The target is a sulfurtransferase from a Gammaproteobacteria bacterium, possibly a single domain of the protein.

Target sequence: MHTKFGDLDVIEFDDEGFLKVPSQWNVEIATNTAKEKDIELSEAHWTVINAARSFYAKTGISPSMRPLIKIVESEDATIANSITLAQLFTPQVTRRVAQIAGIPKPSDCL

The starting design is a 64-residue minibinder with two helices: SSELEFYIEILRSEIPFLKKELKKVEKMKGIDAEEKKKIKKSLEMEIVYQEAMLEKYEKELAQQ

Folding the sequences together gives this model.
């Protein structure tokens, strides 16, 4: 059975570009989100994205810059610095990571 | 409330860290001028965002 919109999950983002339904996240959504922001996902990008998702799964918090550097360092010290992260996730590191990783806006603890 | 105070303290720690990182980028050599500009802009945007959130939370705390 196929309804007009019933067989397709609507993938929705909020006004600021964050995924509304976290359980819908997958590699295709991440890749498309990144592409819309002119980011082509490389192995280095995936290291950061996966580290951020794992951190969120454990803590309930999307990482800000300091925690992000620390959790990435445990996976690959060569990219675990603010300069490399800025090159990977232009123009706003922690915001782009959270948008692509399908986790909430960083520092949104209200 | 204690939640506002906690978050304010986090932002007060993060903002100086980011400003220090920005100064490191400003002193970098051996990088393309356009690439350096993009990195600086990225760090500046993080700082602007966190300063705005700090101001918001400080105003909220003062109103309690």
């Amino acid at each position: 059975m196929h309804t007009k919109f019933g067989d397709l999950d609507v993938i929705e983002f909020d006004d600021e570009g964050f995924l509304k339904v976290p359980s819908q996240w997958n590699v295709e959504i991440a890749t498309n989100t990144a592409k819309e922001k002119d980011i082509e996902l490389s192995e280095a990008h995936w290291t950061v994205i996966n580290a951020a998702r794992s951190f969120y799964a454990k803590t309930g918090i999307s990482p800000s810059m300091r925690p992000l550097i620390k959790i990435v360092e445990s996976e690959d010290a060569t990219i675990a610095n603010s300069i490399t992260l800025a090159q990977l996730f232009t123009p706003q590191v922690t915001r782009r990571v959270a948008q692509i990783a399908g986790i909430p806006k960083p520092s949104d603890c209200l | 409330s204690s939640e506002l105070e906690f978050y304010i303290e986090i932002l007060r720690s993060e903002i100086p860290f980011l400003k220090k990182e920005l100064k490191k980028v400003e002193k970098m050599k051996g990088i393309d001028a356009e690439e350096k500009k993009k990195i600086k802009k990225s760090l500046e945007m993080e700082i602007v965002y966190q300063e705005a959130m700090l101001e918001k939370y400080e105003k909220e705390l003062a109103q309690q």

The site includes the target's helical stretches around F55, M65 to I69, S82 to Q87 and V93 to R95, along with loops at G60 to S64, P91 to Q92 and P106 to L110. All structures and binding effects described here are computed, and none is measured in a laboratory. Replacements always refer to the binder.

Problem: If the E14R variant were built, would it be expected to bind better than the starting design?

Solution: Probably not; it is predicted to fall short. The replacement reverses a charge in the first helix. Neither design has a reliably modelled position on the target, so contacts cannot explain the loss.

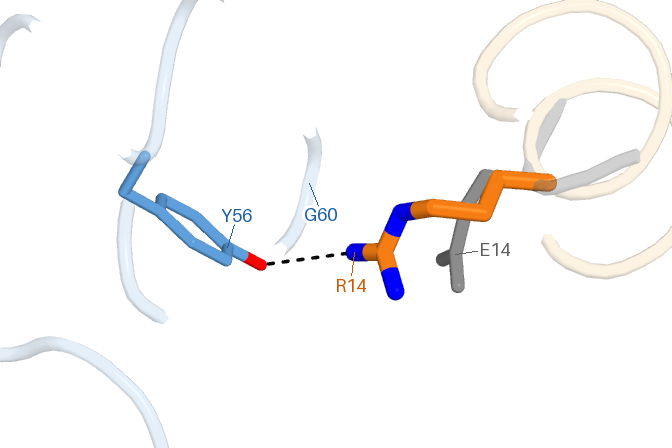
E14R near target Y56 and G60, with the old binder laid onto the new pose; the old side chain is gray, the new one orange and the target's residues blue. Here and below, any dashes link polar atoms that lie close in one sampled model; the text goes by what most predictions agree on, which may be fewer bonds.

Problem: Is predicted binding worse with I39L and K41M together than in the starting design?

Solution: Yes, worse. In the second helix, one replacement reshapes a hydrophobic side chain and the other removes a positive charge. The pose stays uncertain, and their effects cannot be separated.

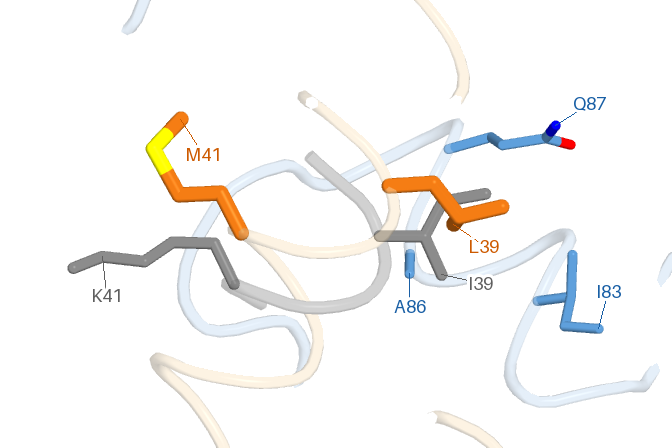
I39L and K41M with target I83, A86 and Q87.

Problem: Suppose Y49R is introduced. What happens to predicted binding?

Solution: It weakens. A long, positive side chain replaces an aromatic ring in the second helix, again without a dependable pose to interpret.

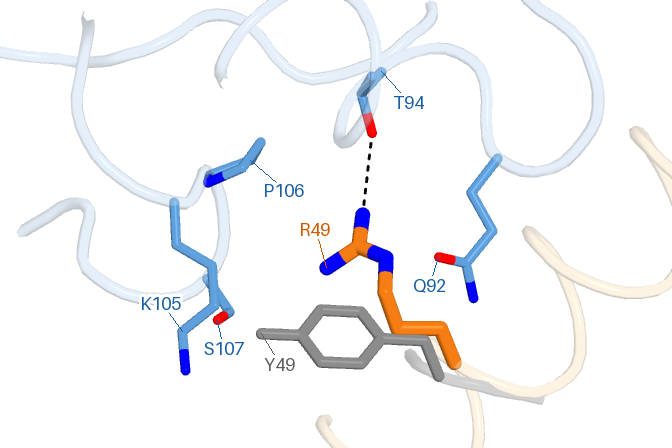
Y49R with target Q92, T94 and K105 to S107.

Problem: Relative to the starting design, is the S13Q variant modelled as a tighter or looser binder?

Solution: Neither; they are about even. Lengthening this polar side chain in the first helix leaves the placement unresolved, and the starting design stays.

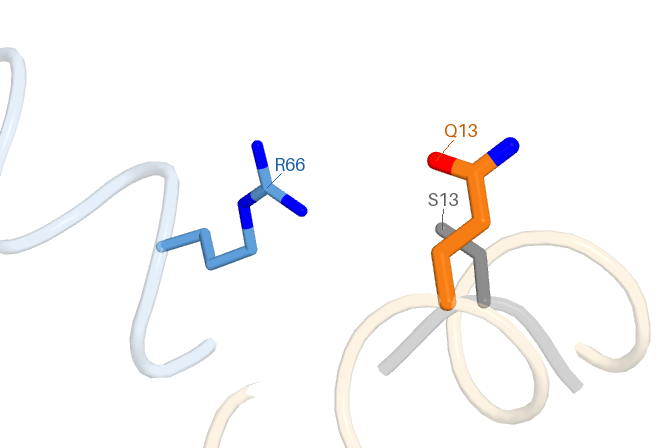
S13Q with target R66.

Problem: Does the E3R variant retain, exceed or fall short of the starting design's computed binding?

Solution: It exceeds it and becomes the best design so far. A credible pose now emerges, with R3, early in the first helix, grazing target I61 and C109. Such light contact hardly explains the gain, though a positive charge may suit the neighborhood of the target's acidic D108.

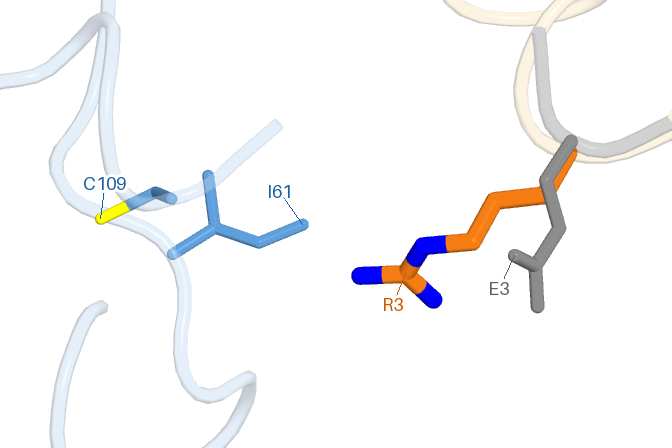
E3R with target I61 and C109, the old binder laid onto the new pose.

Problem: Would an E14P variant be expected to beat the best design so far?

Solution: No, it is predicted to fall far short. Binder E14 lies against target S64, M65 and R66, hydrogen bonding to S64 and to the backbone of the other two. With proline, the model no longer settles on a pose. Proline cannot supply those side-chain bonds and may also distort the helix.

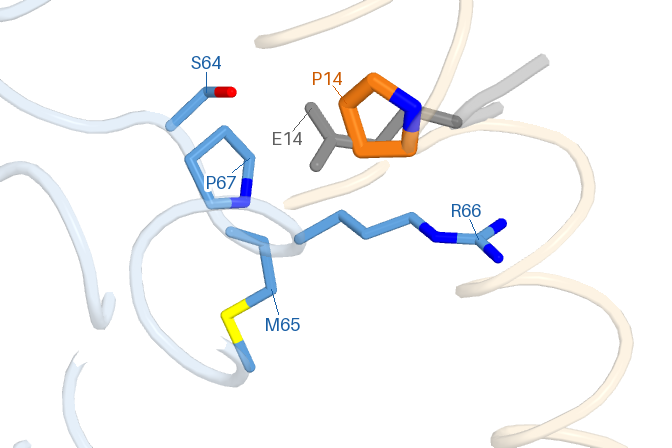
E14P with target S64 to P67.

Problem: Is the E14D variant predicted to bind worse than the best design so far?

Solution: No, it is better, and D14 is carried forward. Aspartate keeps the packing and backbone hydrogen bonds at target M65 and R66, though the S64 contacts drop out of this model. Binder E46 also gains a hydrogen bond to the target's V93 backbone. The shorter acid may seat the helices more closely while still accepting bonds from backbone NH groups.

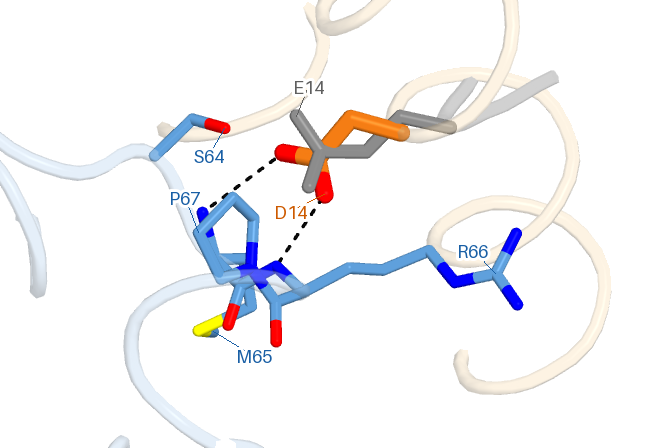
E14D with target S64 to P67.

Problem: Suppose the binder receives L43Y. How does its computed binding respond?

Solution: It weakens. Both leucine and tyrosine at this second-helix position only brush target M65 and S82. Binder D14 regains packing on target S64, but the contacts do not account for the decline.

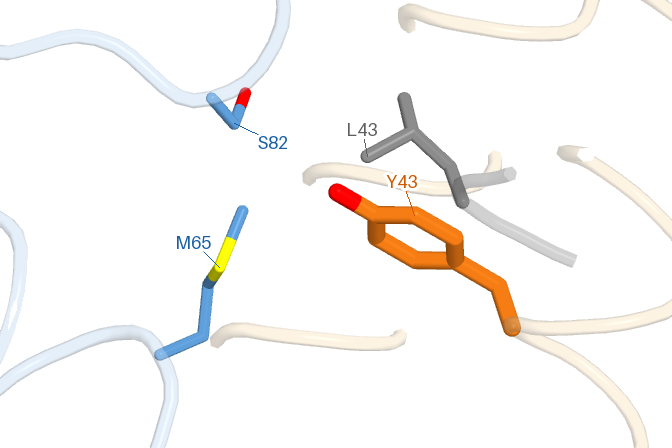
L43Y with target M65 and S82.

Problem: Is the M53A variant modelled as tighter or looser than the best design so far?

Solution: Tighter, so A53 is kept. Methionine, late in the second helix, only skims target P106 and S107, whereas alanine rests against S107. Binder K56 gains a salt bridge to target D108, while binder R3 and Y49 gain packing on target L110 and Q92, respectively. Removing bulk probably lets the helix approach the loop.

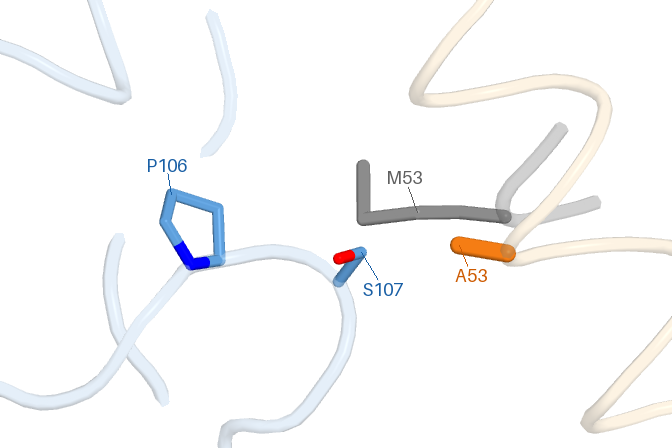
M53A with target P106 and S107.

Problem: Determine whether Y7A retains, exceeds or falls short of the predicted binding of the best design so far.

Solution: It falls short. From the first helix, Y7 packs against target I61, C109 and L110 and hydrogen bonds to the P106 backbone. Alanine keeps only a faint touch on C109, and binder K56 loses its salt bridge. The ring seems to fill a space between the target's loops that a methyl group cannot.

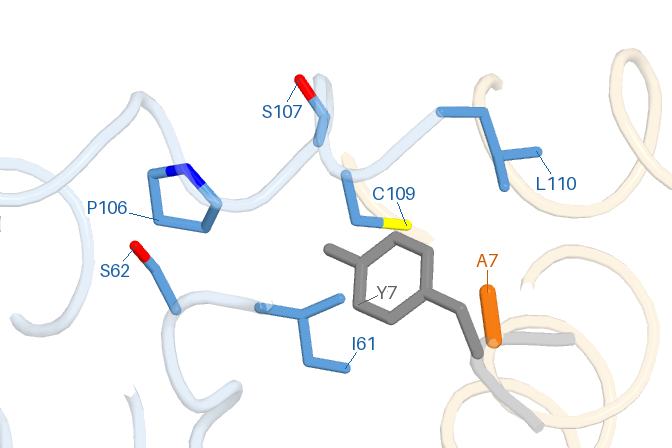
Y7A with target I61, S62, P106, S107, C109 and L110.

Problem: If an S42V variant were made, would it be expected to outdo the best design so far?

Solution: Probably not; it is predicted to be weaker. S42, in the second helix, hydrogen bonds to the target's P91 backbone. Valine trades that bond for packing on target A86, T90 and P91. The first helix appears to shift: binder R3 loses its bond to the target's G60 backbone, Y7 leaves target I61, and D14 approaches the similarly charged target D108. The added packing apparently cannot offset these changes.

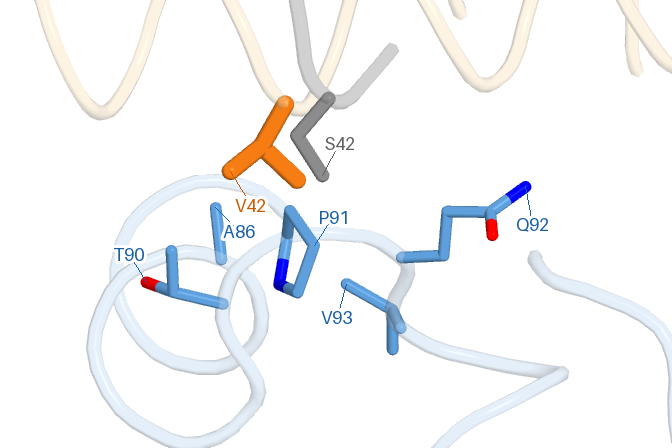
S42V with target A86 and T90 to V93.

Problem: Is computed binding worse for the D14V variant than for the best design so far?

Solution: Yes, far worse. In the current model, D14 packs on and hydrogen bonds to target S64, M65 and R66. Valine is similar in size but has no side-chain oxygens, and the pose becomes unreliable. Together with the arginine and proline results, this suggests that the position needs an acidic hydrogen-bond acceptor.

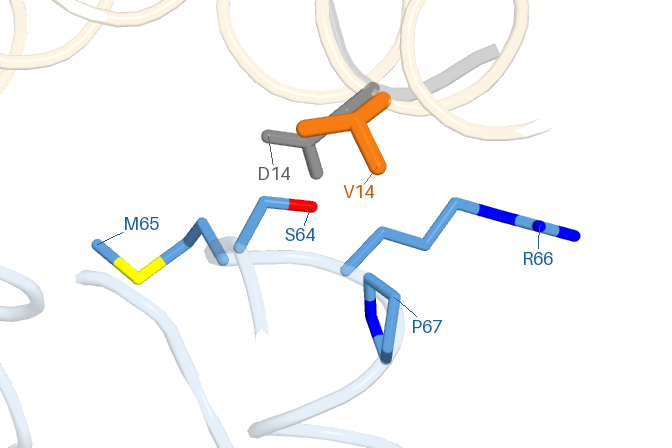
D14V with target S64 to P67, the variant laid onto the earlier design's pose.

Problem: Suppose Y49Q is introduced. What becomes of predicted binding?

Solution: It improves greatly, and Q49 is carried forward. Tyrosine simply leans on target Q92. Glutamine hydrogen bonds to target Q92 and T94 and packs against S107. A neutral amide, able to donate and accept bonds, seems to suit this polar patch better than a ring or the arginine tried earlier in another background.

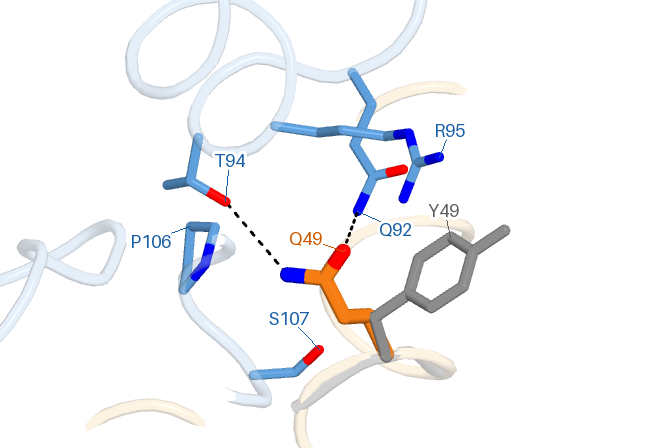
Y49Q with target Q92, T94, R95, P106 and S107.

Problem: Is a variant with S13E and S42V modelled as tighter or looser than the best design so far?

Solution: Much looser. Binder S13 hydrogen bonds to target R66, but glutamate scarcely reaches it despite their opposite charges. V42 again swaps the P91 bond for packing, with the same losses at target G60 and I61 and the same approach of D14 to target D108. S42V is unfavorable alone, so it probably contributes; S13E is never tested separately.

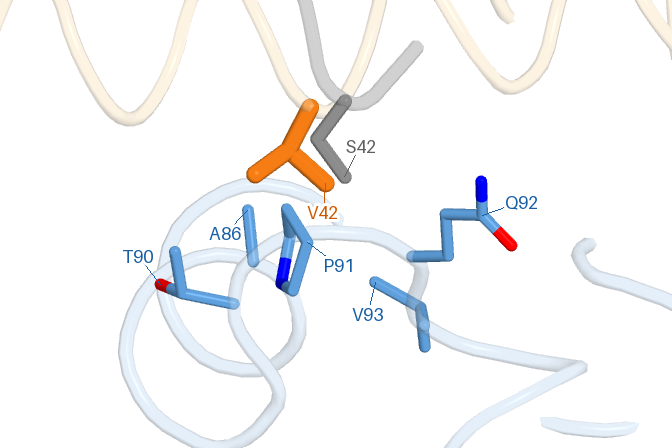
S42V with target A86 and T90 to V93.

Problem: Do I10M and M45N together retain, exceed or fall short of the computed binding of the best design so far?

Solution: They exceed it, and both are kept. In the first helix, I10 packs on target P67, while flexible M10 also reaches F55, P63 and S64. In the second, M45 packs on target P91 and Q92, while N45 keeps the Q92 contact and hydrogen bonds to the P91 backbone as binder S42 releases it. Binder F6 and E46 gain packing on target F55 and M65, respectively, although binder Y57 leaves target S107. Either replacement, or both, could explain the gain.

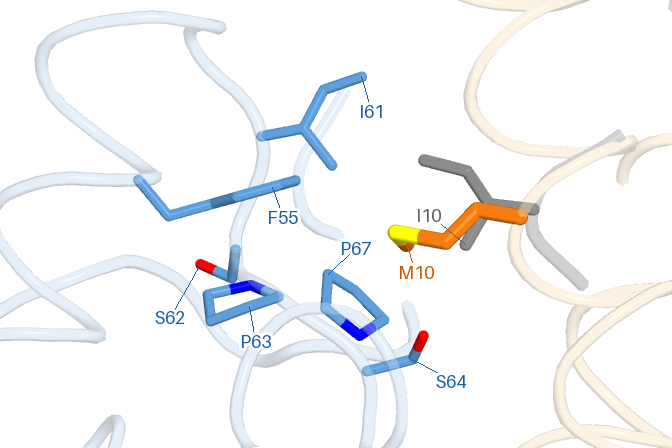
I10M with target F55, I61 to S64 and P67.

Problem: Would a Y57M variant be expected to beat the best design so far?

Solution: Probably not; it is predicted to fall short. Y57, late in the second helix, hydrogen bonds to target D108 and packs on L110. Methionine packs on S107 and L110 but loses the bond. Binder M10 also leaves target F55 and P63, and binder F6 leaves target T59, suggesting that the tyrosine helps position the whole binder.

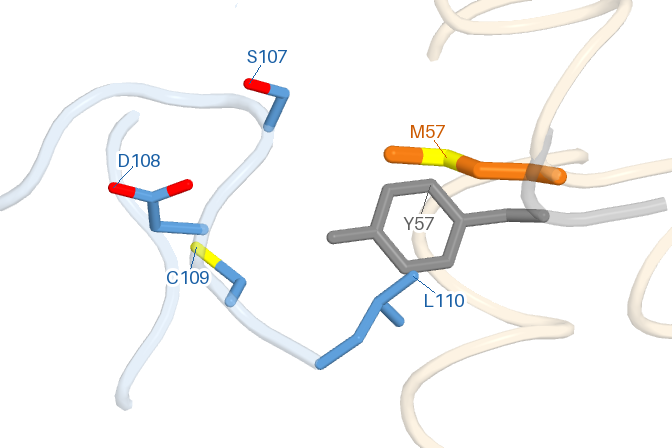
Y57M with target S107 to L110.

The best design overall carries E3R, I10M, E14D, M45N, Y49Q and M53A. It has a confidently modelled interface and is predicted to bind far better than the start.

Final sequence: SSRLEFYIEMLRSDIPFLKKELKKVEKMKGIDAEEKKKIKKSLENEIVQQEAALEKYEKELAQQ

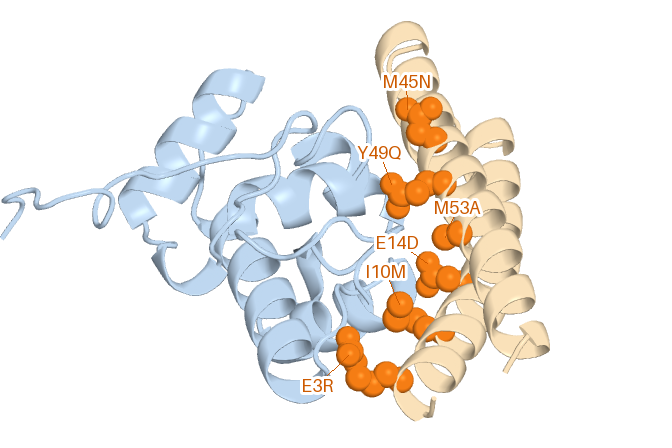
The final complex, with the target pale blue, the binder pale orange and side chains that differ from the start shown as orange spheres.

On the binder's first helix, the predictions favor an acid at position 14, preferably aspartate, against the backbone of target M65 and R66. They also favor arginine at 3 near target G60 and tyrosine at 7 against target I61, C109 and L110. Hydrophobic F6 and M10 cover the target's F55 patch, and S13 hydrogen bonds to target R66.

On the second helix, they favor polar partners for target P91 to T94: glutamine at 49, supported by E46 and N45, although N45 is tested only alongside M10. A small side chain at 53 suits target S107, while binder K56 and Y57 engage target D108.

The predictions argue against arginine, proline or valine at 14, alanine at 7, tyrosine at 43 and arginine at 49. They also disfavor exchanging a hydrogen bond for hydrophobic packing, as with valine at 42 or methionine at 57.